# Nanobody design against an archaeal Fido domain-containing protein

Target, a Fido domain-containing protein from Archaea (possibly a single domain of it): MPFWHPSIQDILTAHEVVKENSRVRTEGLKGSREKGLERIQEVLEDARSEDDVYGSAAIYLQKLIEKHPFNDGNKRTAVMITDRFLQENNESFSPHKIQNTDELHYAIKWELPSMSIEETAQWIKTGETPNENTT

Starting nanobody, numbered sequentially rather than by an antibody scheme: EVQLAESGGGLVEPGGSLRLSCAASGRILGILQTGWGRQAPGKQRELVATIDRGGDLYYVDSVKGRFTISRDNAKNTVYLQMNSLKPEDTAVYYCNAISMFHPIIFRRSWGQGTQVTVSS

A model of the two together, with the target as the first chain:
Amino acid sequence: MPFWHPSIQDILTAHEVVKENSRVRTEGLKGSREKGLERIQEVLEDARSEDDVYGSAAIYLQKLIEKHPFNDGNKRTAVMITDRFLQENNESFSPHKIQNTDELHYAIKWELPSMSIEETAQWIKTGETPNENTT
Amino acid sequence: EVQLAESGGGLVEPGGSLRLSCAASGRILGILQTGWGRQAPGKQRELVATIDRGGDLYYVDSVKGRFTISRDNAKNTVYLQMNSLKPEDTAVYYCNAISMFHPIIFRRSWGQGTQVTVSS
């Protein structure tokens, strides 16, 4: 069976929950609606092209943040979608990242921006970052 | 953690009705959305209907006009009234909820599922 992947509607619905339950006042898709939807579609296409479940998860996490389809809430939406993607495919974030939410928040904010997709996939799978694997 | 318990599934004739119930327990204070998903044989699980904290509704197009989601906040229970059932509605139906555990952690949790079979 191919991996489960979210629809555009799943991503929009996830962001609506984030928006309604955050302190952020900026609404909706960044720029025109068409451009915001285009950016989401690009992420979906990239993630669906991956053969490895953690590769797809890494794309959702990194590229929803990087492509910035929403005015705000992109990080929270990316985490929510990545978590659901993993759940639907009988996988999970590493247990220590879920149990230590401050550590997860720190990694997303300060570590992920400098990580490759491959490094992010490894981090999702094991909890290990590139700093622990010096070349 | 939120715990979700579904009931009300069964075998029904085409055109018939069923009402699904889902009782939420555990860490319910942080629930932001509740709803129903379903998985038909050979298909991926899809959201069917949701109701958020403010009462905003979502229905997948294939069930609009036939299914109604509702909520009883006093009982922490969400319902799915399914009318005019078709063989295509045959699936395992899963209750689900979105909870916030941390300002950046929003998670969807799923129940065990209840089988709905519409015989033709």

Nothing was measured in the lab; all structures and binding outcomes here were computed.

## 1. His102→Thr

Swapping His102→Thr in CDR3 made predicted binding far weaker. The histidine had rested against target Thr101 and His105, and the mutant could not be placed reliably on the target. A short threonine probably could not cover the same surface as the ring in this version of the loop. The starting design was kept.

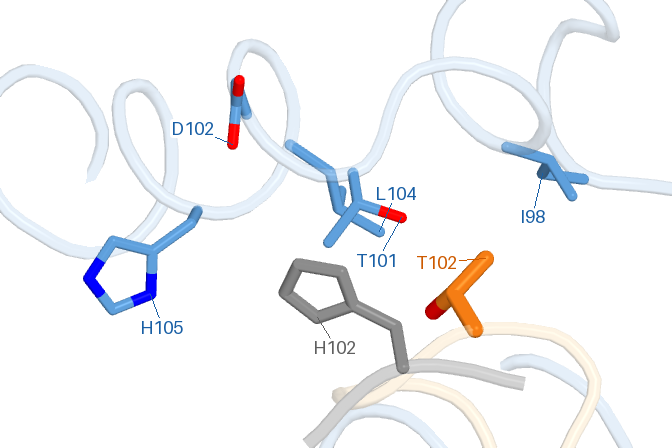
His102→Thr, with the old side chain in gray, the new one in orange, and target Ile98, Thr101, Asp102, Leu104 and His105 in blue. Dashes in these pictures mark polar contacts in a single prediction; the description keeps to bonds found in a majority of the models.

## 2. Leu32→Ile/Tyr58→Asp/His102→Leu

The Leu32→Ile/Tyr58→Asp/His102→Leu mutant was a much poorer predicted binder than the start. Leu32 in CDR1 had touched target Val17 and Asn21, Tyr58 in CDR2 had touched target Gln9, and His102 had covered target Thr101 and His105. No convincing complex emerged. With contacts in all three loops altered, no single swap could be blamed.

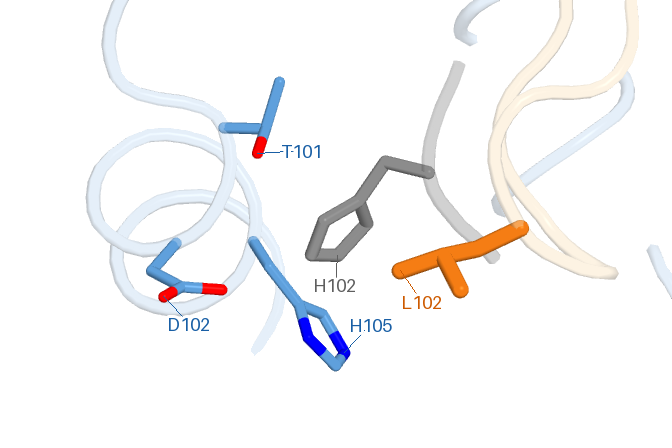
His102→Leu near target Thr101, Asp102 and His105, with the mutant overlaid on the earlier design's pose.

## 3. Ile98→Val

With Ile98→Val in CDR3, predicted binding was stronger, and this became the best design so far. Valine, one carbon smaller, kept isoleucine's hydrophobic contacts with target Val17 and Met80, both on helices. In the binder's framework, Leu47 moved from target Arg84 to Thr13, while Trp110 gained a contact with target Arg84. The smaller side chain may have let the nanobody settle more comfortably against the helices.

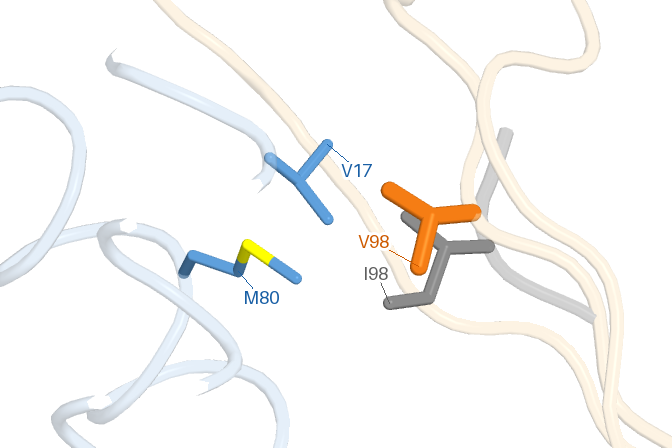
Binder Ile98→Val beside target Val17 and Met80.

## 4. Pro103→Asp

Adding Pro103→Asp to the Val98 design left predicted binding about the same, and proline stayed. Its backbone had hydrogen-bonded to target Arg76, whereas aspartate only grazed that residue and formed no salt bridge despite the opposite charge. Binder Leu32 also lost target Val17, and binder Phe106 lost target Asn21. The contacts did not explain why these losses cost so little.

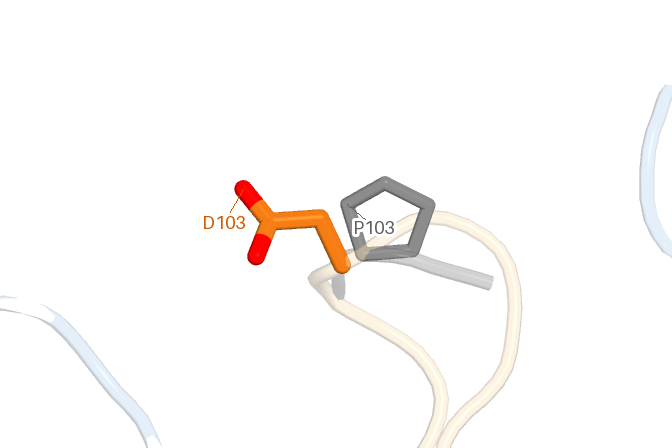
Pro103→Asp, with no target residue near enough to draw.

## 5. Leu32→Ile/Tyr58→Phe/Ile105→Ser/Arg107→Gln

Combining Leu32→Ile/Tyr58→Phe/Ile105→Ser/Arg107→Gln gave a far poorer predicted binder than the Val98 design, with no dependable bound structure. In CDR3, Ile105 had lain against target Thr101 and Leu104, and Arg107 had formed a salt bridge with target Asp83. Serine offers little hydrophobic surface and glutamine has no charge, so both were plausible causes, although the other two swaps could have contributed.

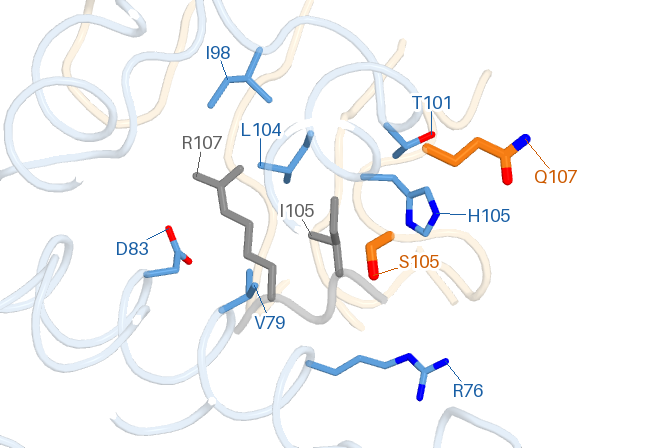
Ile105→Ser/Arg107→Gln among target residues including Asp83, Thr101 and Leu104.

## 6. Leu32→Val/His102→Thr/Ile105→Phe

Leu32→Val/His102→Thr/Ile105→Phe strengthened predicted binding, and all three swaps joined Val98 in the best design so far. Where Ile105 had touched target Thr101 and Leu104, the phenylalanine lay against target Val79, Asp83 and Ile98, a partly hydrophobic patch suited to a broad ring.

Other contacts shrank. Val32 kept only target Asn21, and Thr102 kept only target Thr101, giving up the hydrogen bonds that histidine had made to target Asp102 and His105. Binder Val98 lost target Val17, and Pro103 lost its backbone bond to target Arg76. Phe105 was therefore the likeliest source of the gain, though it was not tested alone. His102→Thr had been very damaging by itself in mutant 1, so its effect apparently depended on the surrounding sequence.

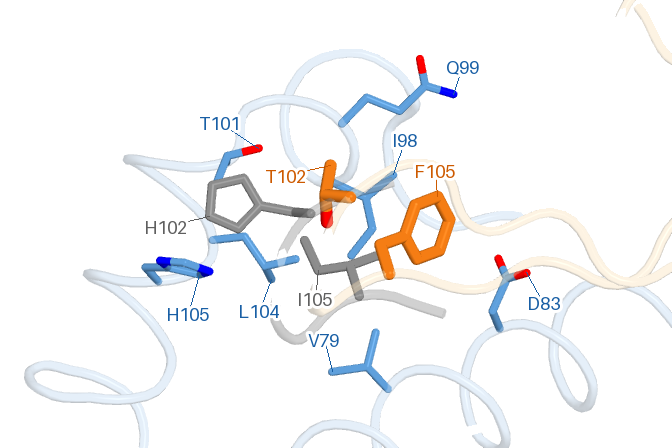
Ile105→Phe/His102→Thr with target residues including Val79, Asp83, Ile98 and Thr101.

## 7. Asp56→Glu/Phe105→Thr/Phe106→Gln/Arg107→Glu

After Asp56→Glu/Phe105→Thr/Phe106→Gln/Arg107→Glu, predicted binding was far weaker, and the nanobody's placement became uncertain. The swaps removed both the Phe105 ring and the Phe106 ring, which had spanned target Val17, Val18, Asn21 and Met80. They also reversed the charge that had paired with target Asp83, while leaving position 56 negative, as it had been beside target Glu16 and Glu20. Lost hydrophobic packing and added repulsion probably both mattered.

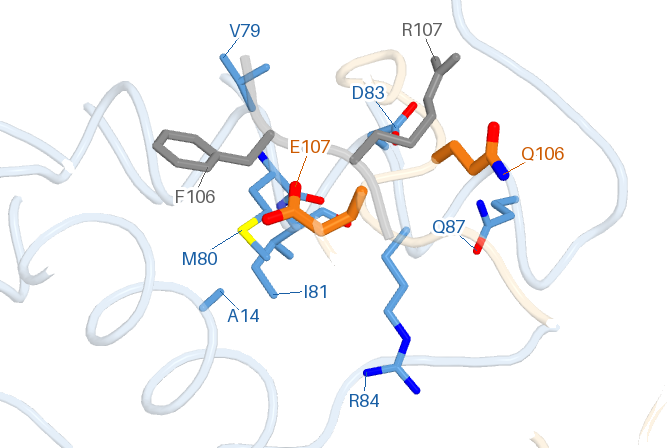
Arg107→Glu/Phe106→Gln overlaid on the earlier design's pose, near target residues including Val79, Met80, Asp83 and Arg84.

## 8. Tyr58→Ser/Ile104→Thr/Phe106→Ile

The mutant carrying Tyr58→Ser/Ile104→Thr/Phe106→Ile was a much poorer predicted binder than the best design so far. Tyr58 had contacted target Gln9, Ile104 had nestled against target Arg76, Leu104 and His105, and Phe106 had covered the patch around target Val17 and Met80. Each replacement was smaller and two were small polar residues, which suggested too much lost packing, but there was no trustworthy complex to confirm it.

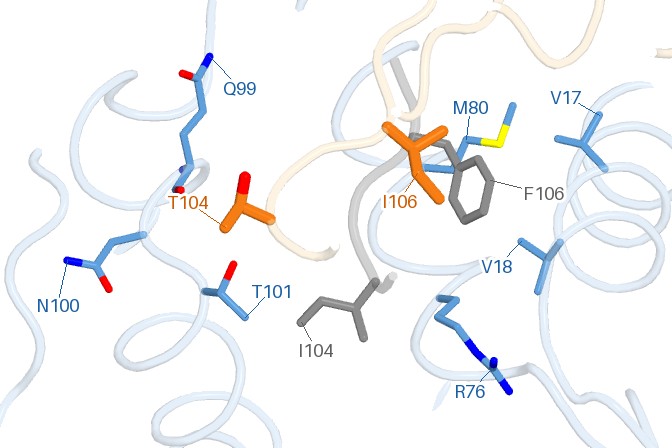
Ile104→Thr/Phe106→Ile superimposed on the earlier design's pose, with target residues including Val17, Val18, Arg76 and Met80.

## 9. Gly54→Ser/Asp56→Lys/Tyr58→Phe/Phe101→His

Gly54→Ser/Asp56→Lys/Tyr58→Phe/Phe101→His produced a better predicted binder, and all four swaps were carried forward. Asp56 in CDR2 had sat near the similarly charged target Glu16 and Glu20. Lysine instead lay against Glu16 and formed a salt bridge with it, although it also approached the positive target Lys19.

Phe58 kept the contact with target Gln9 without tyrosine's hydroxyl, and binder positions 54 and 101 made no persistent contact before or after. Turning repulsion into attraction at position 56 was the most plausible explanation, though no mutant isolated it.

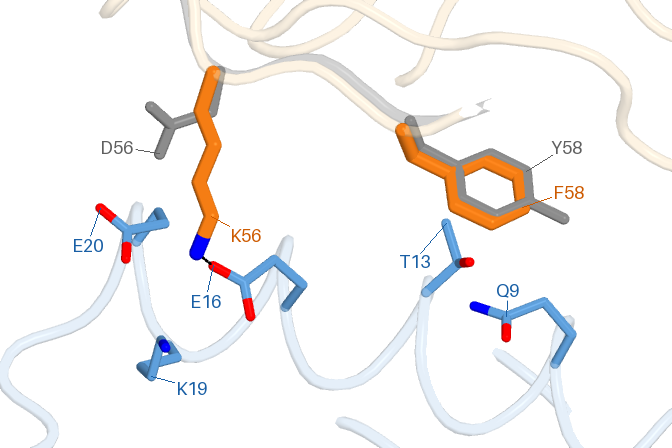
Asp56→Lys/Tyr58→Phe with target Gln9, Thr13, Glu16, Lys19 and Glu20.

## 10. Arg53→Asn/Phe105→Ile/Arg108→Gly

With Arg53→Asn/Phe105→Ile/Arg108→Gly, predicted binding became much weaker than for mutant 9. Isoleucine at 105 touched only target Leu104, abandoning the Val79, Asp83 and Ile98 patch. Gly108 kept the backbone hydrogen bond to target Gln87 and removed a positive charge near target Arg84, but binder Trp110 lost its hold on Arg84. Position 53 gave up only a marginal contact with target Asn21. The result fitted an important role for Phe105, though glycine may also have loosened the loop.

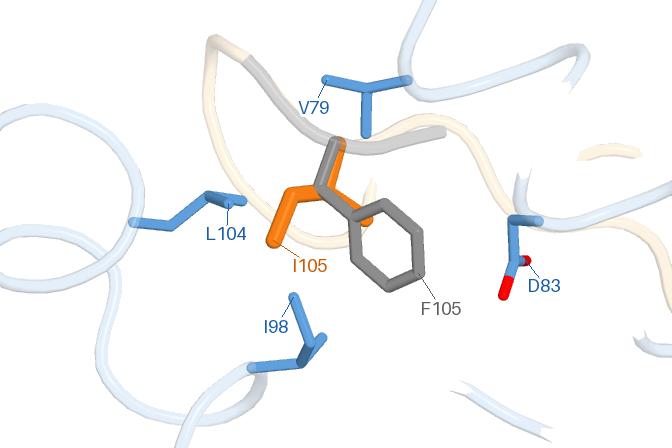
Phe105→Ile with target Val79, Asp83, Ile98 and Leu104.

## 11. Gln33→Val

The single CDR1 swap Gln33→Val weakened predicted binding. Both side chains touched target Val17, but binder Leu47 lost target Thr13, and Lys56 no longer packed against target Glu16. Although valine looks a natural partner for another valine, its short, branched shape may have shifted the nanobody enough to disturb these other contacts.

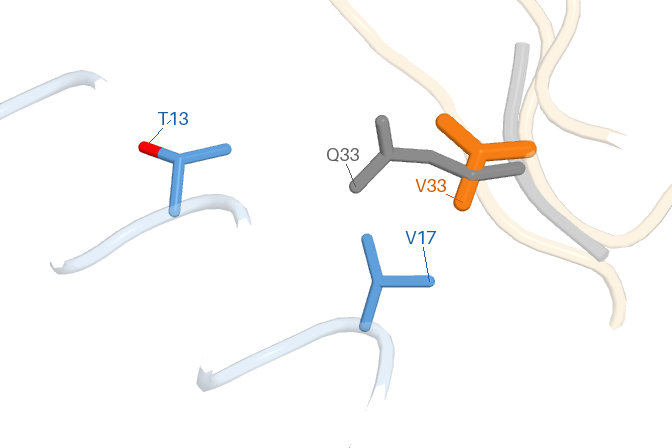
Gln33→Val beside target Thr13 and Val17.

## 12. Met100→Lys

Met100→Lys in CDR3 made no appreciable difference to predicted binding and was not kept. Methionine had only brushed target Asn21, while lysine hydrogen-bonded to its backbone. Such a bond may do little more than repay the cost of taking water away from a charged group.

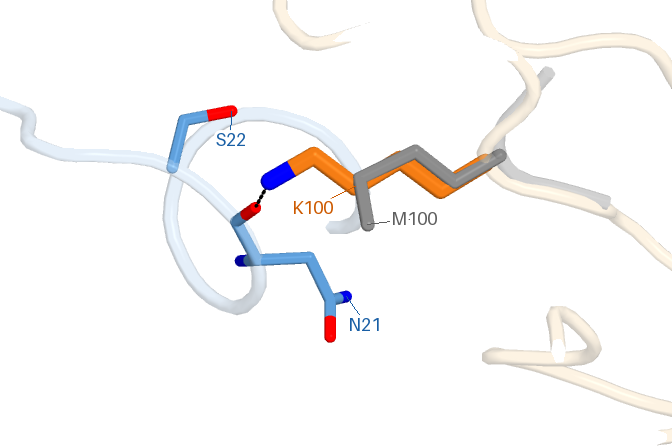
Met100→Lys next to target Asn21 and Ser22.

## 13. Val32→Tyr/Arg53→Lys/Arg108→Tyr

The Val32→Tyr/Arg53→Lys/Arg108→Tyr mutant was about as good a predicted binder as mutant 9, which remained the best design so far. Tyr32 contacted target Asn21 as valine had, and position 53 traded a faint contact with target Asn21 for one with Glu20. Tyr108 removed the like-charge pairing with target Arg84, leaned on Met80 and Arg84, and kept the backbone bond to Gln87. However, binder Trp110 lost its own hydrogen bond to target Gln87, so gains and losses may have cancelled.

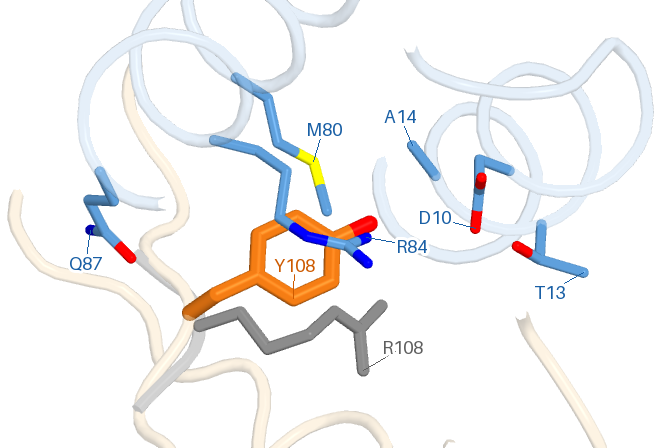
Arg108→Tyr among target residues including Met80, Arg84 and Gln87.

## 14. Thr102→Leu/Pro103→His/Phe105→Ser

Thr102→Leu/Pro103→His/Phe105→Ser yielded a far poorer predicted binder. Leu102 still touched target Thr101, and His103, like the proline, only skimmed the surface. Ser105, however, kept none of the ring's contacts, and binder Ile104 lost target Leu104. A new contact between binder Met100 and target Asn21 did not compensate. Removing Phe105 was again the likeliest cause, possibly compounded by losing proline's rigidity.

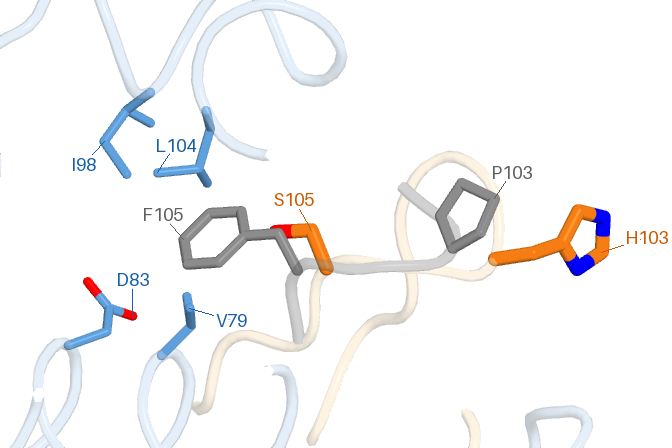
Phe105→Ser/Pro103→His with target Val79, Asp83, Ile98 and Leu104.

## 15. Pro103→Val/Arg107→Gln/Arg108→Pro

For Pro103→Val/Arg107→Gln/Arg108→Pro, predicted binding was much weaker, and no well-defined bound arrangement appeared. Pro103 had made only glancing contacts with target Ser22 and Arg76, but Arg107 had supplied the salt bridge to target Asp83, which glutamine cannot form. Proline at 108 restricts the backbone and lacks an amide hydrogen, so it may also have disrupted the bond to target Gln87.

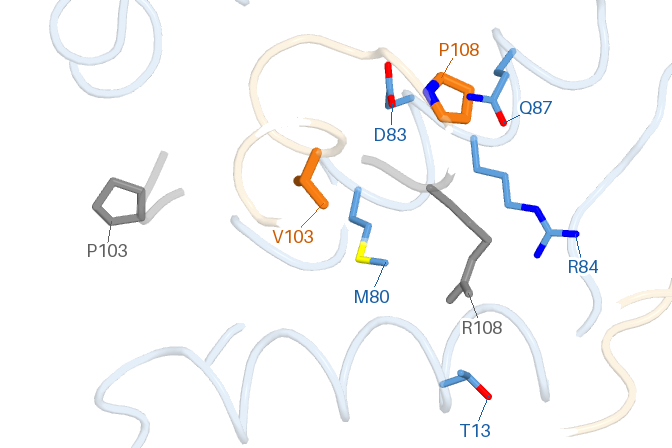
Pro103→Val/Arg108→Pro overlaid on the earlier design's pose, with target Thr13, Met80, Asp83, Arg84 and Gln87.

## 16. Arg53→Lys

On its own, Arg53→Lys in CDR2 left predicted binding essentially unchanged, and arginine was retained. Both side chains scarcely reached target Asn21, consistent with a peripheral position where either positive residue served.

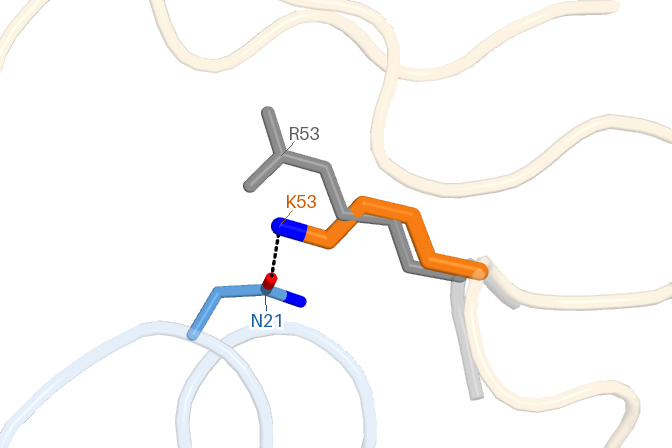
Arg53→Lys near target Asn21.

## The final design and what the predictions favor

Mutant 9 was the best overall and a far better predicted binder than the start. It carried Leu32→Val/Gly54→Ser/Asp56→Lys/Tyr58→Phe/Ile98→Val/Phe101→His/His102→Thr/Ile105→Phe, and its interface was modelled with confidence.

Final sequence: EVQLAESGGGLVEPGGSLRLSCAASGRILGIVQTGWGRQAPGKQRELVATIDRSGKLFYVDSVKGRFTISRDNAKNTVYLQMNSLKPEDTAVYYCNAVSMHTPIFFRRSWGQGTQVTVSS

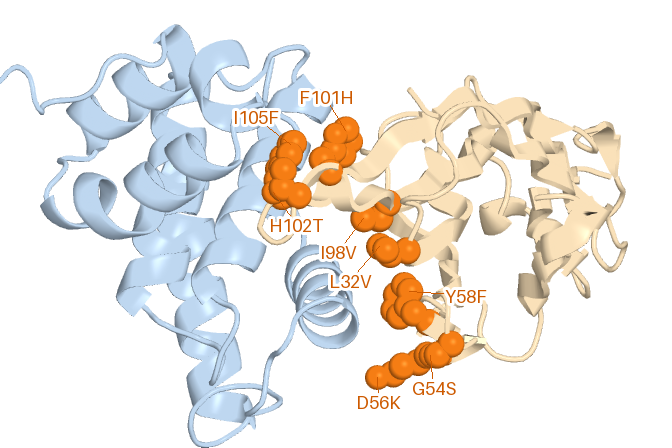
The whole final complex, with the target in pale blue, the binder in pale orange and side chains that differ from the start as orange spheres.

The predictions favor a hydrophobic CDR3 with a salt bridge alongside it. That means Phe105 on target Val79, Asp83 and Ile98, Phe106 across target Val17, Val18, Asn21 and Met80, Ile104 against target Arg76, Leu104 and His105, and a positive Arg107 paired with target Asp83. These preferences were inferred from combined swaps. Only the smaller valine at binder position 98, beside target Met80, was shown to help alone.

Outside CDR3, the predictions favor a positive residue at 56 facing target Glu16, an aromatic ring at 58 on target Gln9, and glutamine over valine at 33. Framework contacts were never mutated but look worth preserving: Gln44 and Arg45 with target Trp4, Arg45 with target Glu88, Leu47 with target Thr13, and Trp110 with target Arg84 and Gln87. Binder positions 32, 53, 100 and 103 tolerated some variation, and 108 accepted tyrosine with its backbone bond intact.

The changes to avoid are those that accompanied much weaker predicted binding: removing the ring at binder position 105 or 106, making 104 polar, neutralizing or reversing the charge at 107, putting glycine or proline at 108, and replacing His102 in an otherwise unchanged CDR3.